# Reading a nanobody interface on an archaeal phosphoribosyltransferase

The target was a phosphoribosyltransferase from a Micrarchaeota archaeon. Its binding site spanned strands, loops and helices, mixing aromatic and aliphatic side chains with charged ones.

Target sequence: MKLLSISWADNAKLCEGLASTISSSGFRPDMIVGISRGGLVPARILSDILGVRELFTIRVSFYTGVGKTATAPKIVQPLVERLEGKRVLLVDDVSDTGKSLIVAKEHLENMGAREVKVATLHFKPHSKFRPDFFVSKTDAWLVYPWEKHESAKELGKKVSEL

Starting nanobody sequence: EVQLVESGGGLVKPGGSLRLSCAASGFRLEYWPMFWFRQAPGKEREFVSAIKPSGTTLYADSVKGRFTISRDNAKNSLYLQMNSLRAEDTAVYYCVTKNHGDPLLRYYWGQGTLVTVSS

This is the structural model for those sequences.
Amino acid sequence: MKLLSISWADNAKLCEGLASTISSSGFRPDMIVGISRGGLVPARILSDILGVRELFTIRVSFYTGVGKTATAPKIVQPLVERLEGKRVLLVDDVSDTGKSLIVAKEHLENMGAREVKVATLHFKPHSKFRPDFFVSKTDAWLVYPWEKHESAKELGKKVSEL
Amino acid sequence: EVQLVESGGGLVKPGGSLRLSCAASGFRLEYWPMFWFRQAPGKEREFVSAIKPSGTTLYADSVKGRFTISRDNAKNSLYLQMNSLRAEDTAVYYCVTKNHGDPLLRYYWGQGTLVTVSS
Repeated sequence: MKLLSISWADNAKLCEGLASTISSSGFRPDMIVGISRGGLVPARILSDILGVRELFTIRVSFYTGVGKTATAPKIVQPLVERLEGKRVLLVDDVSDTGKSLIVAKEHLENMGAREVKVATLHFKPHSKFRPDFFVSKTDAWLVYPWEKHESAKELGKKVSEL
Repeated sequence: EVQLVESGGGLVKPGGSLRLSCAASGFRLEYWPMFWFRQAPGKEREFVSAIKPSGTTLYADSVKGRFTISRDNAKNSLYLQMNSLRAEDTAVYYCVTKNHGDPLLRYYWGQGTLVTVSS
């Protein structure tokens, strides 16, 4: 597998492409929901491009408490808005395992959303969840510009090398 | 309590093979990125290999094509198959992870297992 480091300029182009794909589909969201943290930057940019002022976040976490036998993705910061009748665009940076996206989409549907469509910048071929919209399919180890410091520590690299 | 216990290190001749194991407890490794790092005497710790929950892998250039990272989710274990070993692979090898739902915890390191590649 290859490391793919994405610059802020690359990210801007990806978000423009994603917005174009969404617009061309005819999907007109009433609100955008970003999955914390990876979805925050793309969601904010899409809010601007698509003209959708209603922007919210949710957080999914894989919690394993000491002594617990099972770990699963759970909504740990839910949406507090009423979603009845709303067309929702759910945004993350990448559909990697797909597990967070499955849980988040189900949560929004259970909150009464009329329609939930999912957008990511990247889609991993082995993900359990194919987004409704994505820009690029890749199996690379992705490093987005907002995570360069964390990734540098993880990989034993200097930030300047990413 | 999160624990990572490495095993499988030892003395091997150049060109030989070893398989390292890391038994994880206190969390399910399938949900978190897992890493191998190594530290040779007198040198800084360096990245060796990583695997994401999705199965995406990454290798340092120095080990690419010779080392293979894998995991067994049923056994909650991480592995490093090391082939075509060289003297420069001599190091203490560490199993590493992070982000187990505690925002105060950055990284957990095992105690390490020594690999010596020598005639």

All structures and outcomes here were computed rather than measured, so they are plausible but untested predictions. Residues are numbered sequentially along each chain, not by an antibody scheme. Each round made paired substitutions in the incumbent, the best nanobody so far.

## CDR1 and CDR3 beside target K99 and E154

Round 1 tried Y31D+T57I. In CDR1, Y31 had rested against target F62, T71 and K99 and hydrogen-bonded to the T71 backbone, while T57 in CDR2 had grazed target M1 and W141. The pair was predicted to boost binding and was kept. D31 formed a salt bridge with K99, whereas I57 only brushed M1. Charge pairing was the likelier source of the gain, though neither substitution was tested alone.

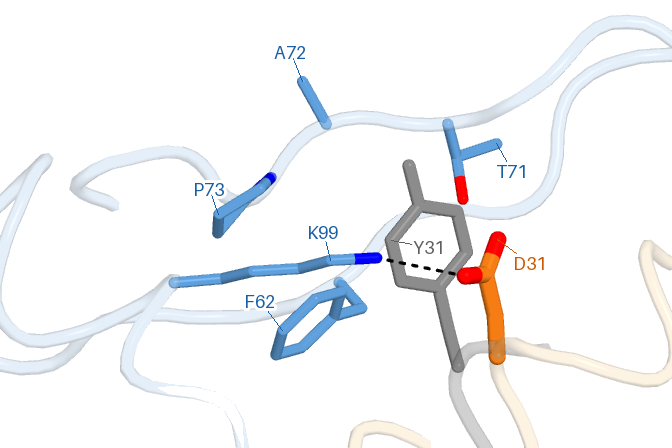
Y31D is shown with target F62, T71 and K99, with the old side chain gray, the new one orange and target residues blue. The close-ups each come from a single predicted structure, whose polar contacts are dashed; only those that persist from model to model count as bonds in the text.

Round 2 made L104G+Y107M in CDR3. L104 had lacked a lasting contact, and Y107 had skimmed target K153 and E154. The calculation favored this variant, which became the incumbent. G104 stayed clear of the target, but M107 settled against E154, binder L105 reached target E150, and binder S54 met target T97. Flexible methionine may have fitted the helix better than a rigid ring.

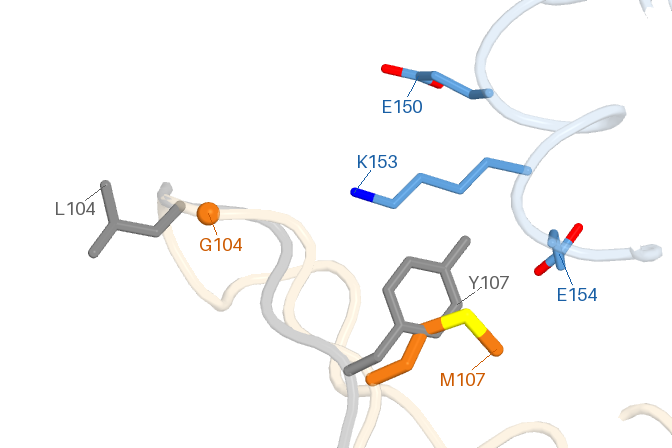
Y107M+L104G is shown with target E150, K153 and E154.

Round 3 tested D31Y+F35K. D31 had touched target T71 and paired with K99, while F35 had lain against target W141 and E154. The variant was predicted to bind much more weakly and was dropped. Y31 regained its original contacts at the expense of the salt bridge, and K35 paired with E154. The new ion pair apparently could not repay the loss of both the old one and the aromatic packing on W141.

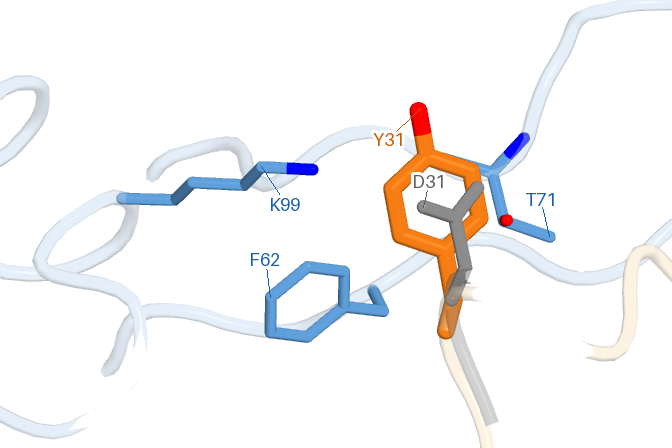
D31Y is shown with target F62, T71 and K99.

## The surface around target W141 and D96

Round 4 combined F35K+S54H. F35 had contacted target W141 and E154, and S54 had hydrogen-bonded to target D96 while touching T97. The calculation strongly disfavored the pair, and the incumbent stood. No reliable binding arrangement emerged, so contacts could not explain the result. Histidine may have been too large for the serine's niche, or lysine poorly suited to replacing a ring.

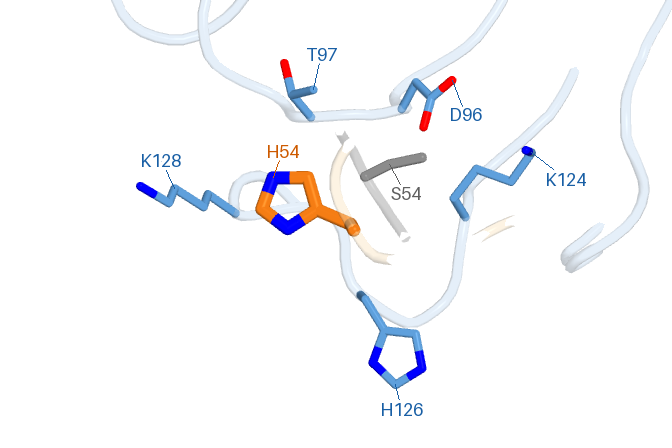
S54H is shown with target D96, T97, K124 and H126.

Round 5 introduced F35Y+I57D. F35 had leaned on target W141 and E154, and I57 had just reached target M1. Predicted binding was essentially unchanged, so neither substitution was kept. Y35 hydrogen-bonded to E154 but left W141, and D57 hydrogen-bonded to the M1 backbone. Packing on target T71 and L155 also decreased, perhaps cancelling the polar gains.

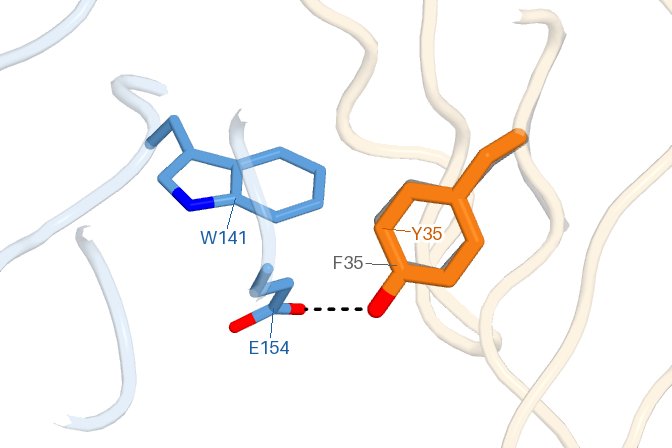
F35Y is shown with target W141 and E154.

Round 6 tried L58W+G101Y. L58 had nestled among target K2, L3, W141 and L155, whereas G101 had only grazed target S61. The pair was predicted to destabilize the complex severely and was discarded. The model could not place this nanobody with confidence. Tryptophan might have overfilled the leucine's largely hydrophobic site, although replacing glycine could also have strained CDR3.

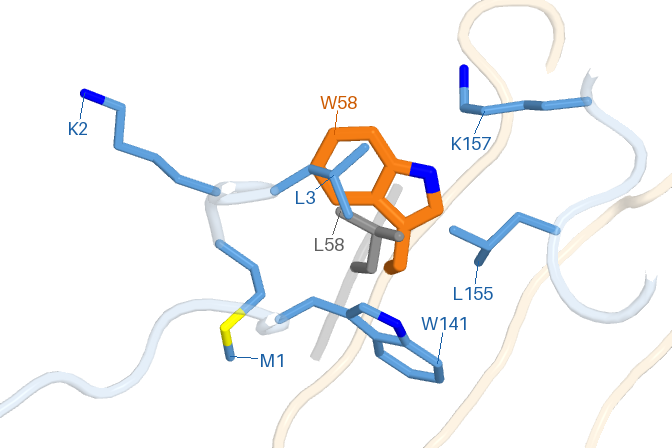
L58W is shown with target K2, L3, W141 and L155.

Round 7 made A50L+P103V. The methyl group of A50 had sat against target W141, and P103 had made no persistent contact. These substitutions were predicted to diminish binding sharply, leaving the incumbent in place. Without a dependable pose, the cause remained uncertain. Crowding at W141 was one possibility, and loss of proline's restraint on CDR3 was another.

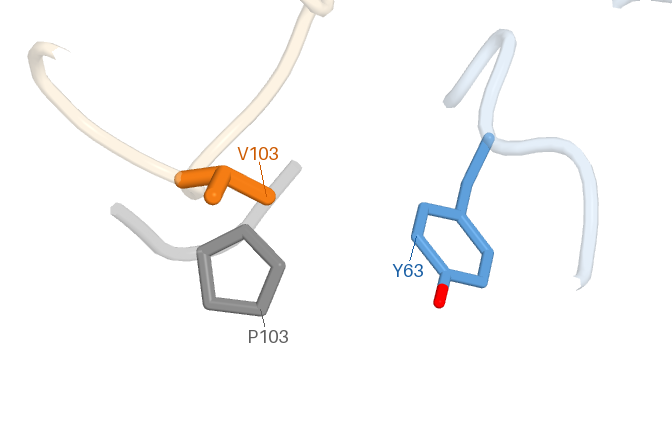
P103V is shown with target Y63, with the variant laid onto the incumbent's pose.

Round 8 tested K52M+T56R, replacing residues that had both touched target W141. K52 had also formed a salt bridge with target D96 near the like-charged K124, and T56 had hydrogen-bonded to target K124 and D139. Far weaker binding was predicted, and the variant was set aside. Its contacts could not be assigned reliably. Methionine could not preserve the salt bridge, and arginine may have brought unwelcome bulk and positive charge toward K124.

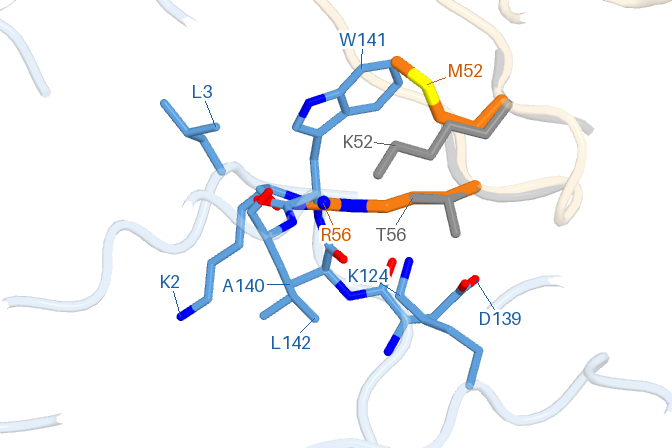
T56R+K52M is shown with target K124, D139 and W141, with the variant laid onto the incumbent's pose.

Round 9 paired F35R+K52H. Both original residues had bordered target W141, with F35 also meeting target E154 and K52 pairing with target D96. The calculation heavily disfavored the variant, which was not retained. No trustworthy pose was found. Every variant with a positive residue at binder position 35 had now fared badly, suggesting a preference for a neutral ring despite the nearby glutamate.

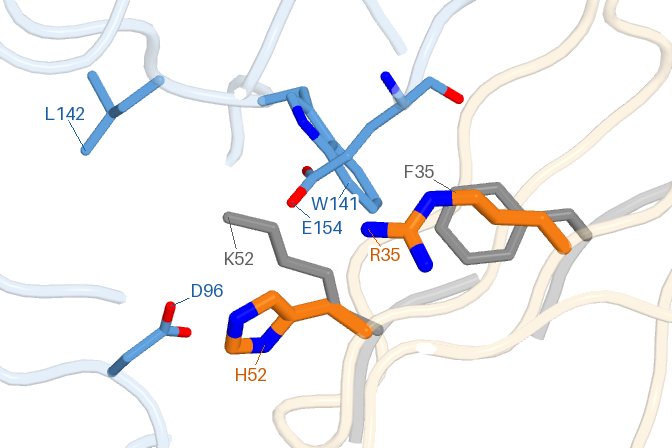
K52H+F35R is shown with target D96, W141 and E154.

Round 10 tried R28I+S54N. R28 had touched target A70 and shared a backbone hydrogen bond with T69, while S54 had hydrogen-bonded to target D96 and contacted T97. The pair was predicted to diminish binding greatly and was rejected. I28 lay against T69 and A70 without the backbone bond. N54 still bonded to D96 but lost its packing, and the links from binder K52 to D96 and binder T56 to target D139 disappeared. The larger amide may have disturbed this polar network.

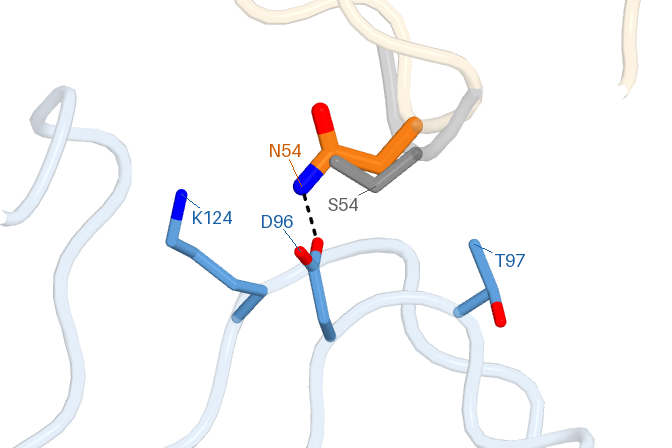
S54N is shown with target D96, T97 and K124.

## Target E154, F62 and H126

Round 11 introduced P33R+H100P at positions that had made no sustained target contact. The variant was predicted to bind more tightly and became the incumbent. R33 lay along target E154 and formed a salt bridge with it, while P100 lightly touched target F62. Binder F35 lost its contact with target W141. Position 33 seemed to offer a better approach for a positive charge than position 35, though proline may also have helped by stiffening CDR3.

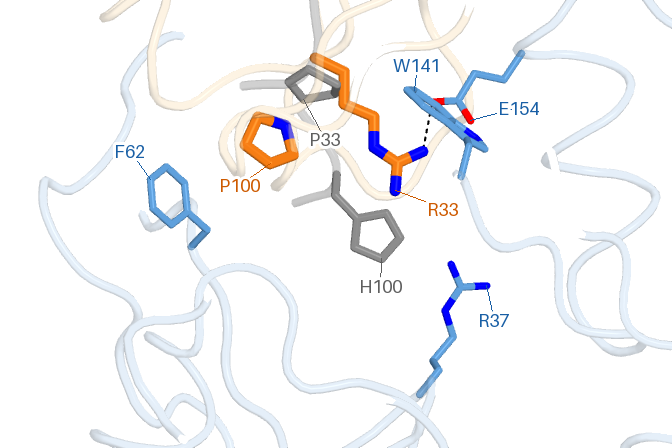
P33R+H100P is shown with target R37, F62, W141 and E154.

Round 12 made G55W+G104L, replacing glycines that had not steadily engaged the target. The pair was predicted to stabilize the complex and was carried forward. W55 rested against target H126, while binder R28 and W32 gained hydrogen bonds to target T69 and T71, respectively. L104 found no partner. Since favored variants had carried either residue at position 104, the added aromatic contact was the more plausible contributor.

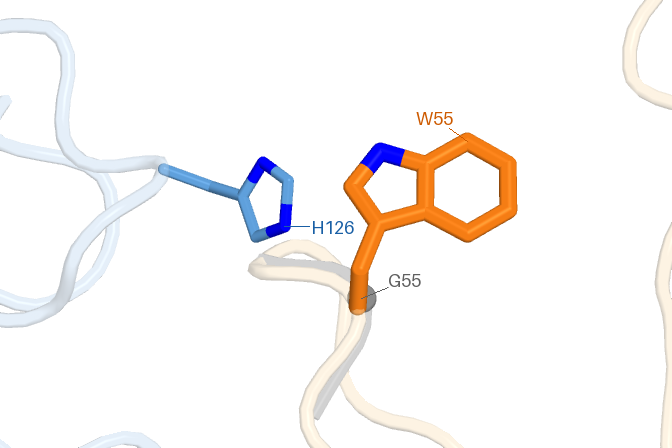
G55W is shown with target H126.

## From the hydrophobic patch to the target T71 loop

Round 13 tested L58N+P100D. L58 had filled the patch formed by target K2, L3, W141 and L155, and P100 had by then settled against target F62. The calculation strongly disfavored the change, so the incumbent remained. N58 held only W141, D100 sat near the like-charged target E154, and CDR1 lost bonds to target T69 and T71. Reduced hydrophobic packing and charge repulsion probably both contributed.

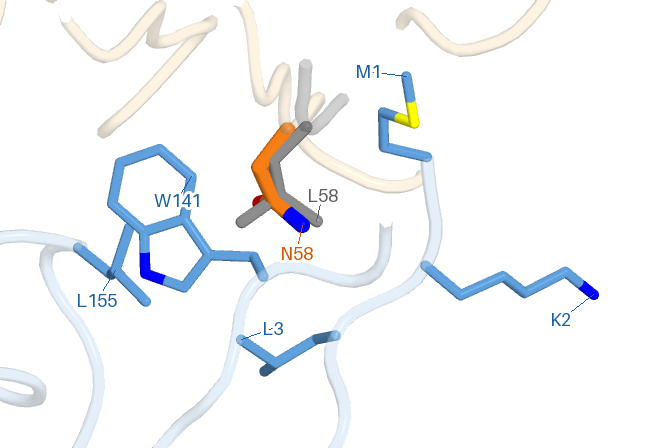
L58N is shown with target K2, L3, W141 and L155.

Round 14 combined F35Y+K52T. F35 had touched target E154, while K52 had contacted target W141 and paired with D96 close to K124. The calculation was about indifferent, and the pair was not adopted. Y35 added a hydrogen bond to E154, and T52 kept the W141 contact without the salt bridge. That bridge thus appeared dispensable here, perhaps offset by the new bond or by reduced repulsion from K124.

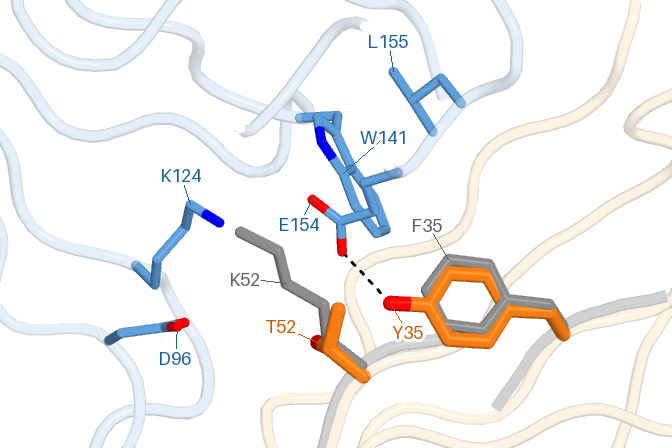
K52T+F35Y is shown with target D96, K124, W141 and E154.

Round 15 tried D31Y+G101D. D31 had paired with target K99 and hydrogen-bonded to the T71 backbone, while G101 had brushed target F62. The variant was predicted to bind far more weakly and was dropped. Y31 kept the T71 bond and reached F62 but lost K99. D101 touched target S61 and hydrogen-bonded with R59 and F62, yet binder R28 and W32 lost their hydrogen bonds. As in round 3, giving up the K99 salt bridge was a likely cost.

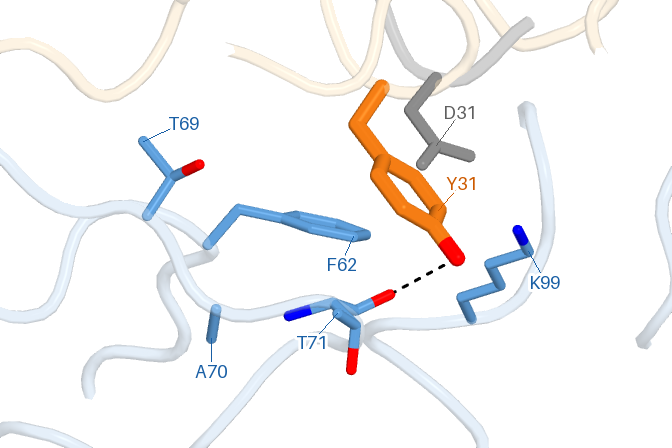
D31Y is shown with target F62, T69, T71 and K99.

## The interface as a whole

The best design was the round 12 variant, which differed from the start by Y31D+P33R+G55W+T57I+H100P+Y107M. It was predicted to bind much more tightly than the starting nanobody, with a confidently modelled interface.

Final sequence: EVQLVESGGGLVKPGGSLRLSCAASGFRLEDWRMFWFRQAPGKEREFVSAIKPSWTILYADSVKGRFTISRDNAKNSLYLQMNSLRAEDTAVYYCVTKNPGDPLLRMYWGQGTLVTVSS

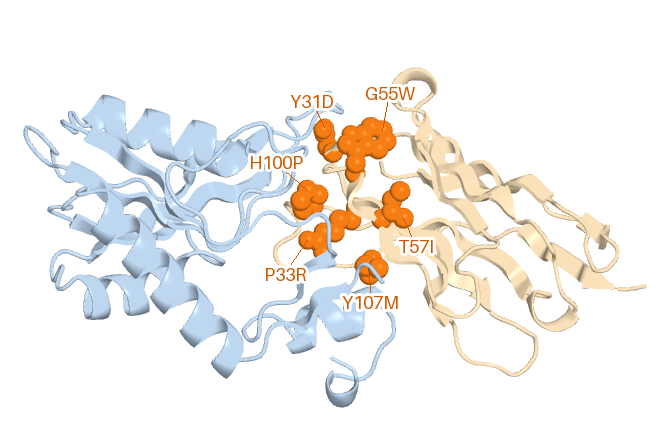
The final complex is shown with the target pale blue, the binder pale orange and side chains that differ from the start as orange spheres.

Because substitutions came in pairs, preferences at single positions remained inferences. The predictions favored an acidic residue at binder position 31 facing target K99, and arginine at 33 facing target E154, supported by a neutral aromatic ring at 35 and methionine at 107. Around target W141, they favored a small residue at binder position 50 and leucine at 58, with compact hydroxyl side chains at 54 and 56 bonding to target D96, K124 and D139. Binder W55 and P100 added packing against target H126 and F62, while position 52 accepted lysine or, alongside Y35, threonine.

The features to avoid, according to the predictions, were tyrosine at binder position 31, positive charge at 35, larger side chains at 50, 54 or 56, a much bulkier or polar replacement at 58, and an acid at 100 near target E154.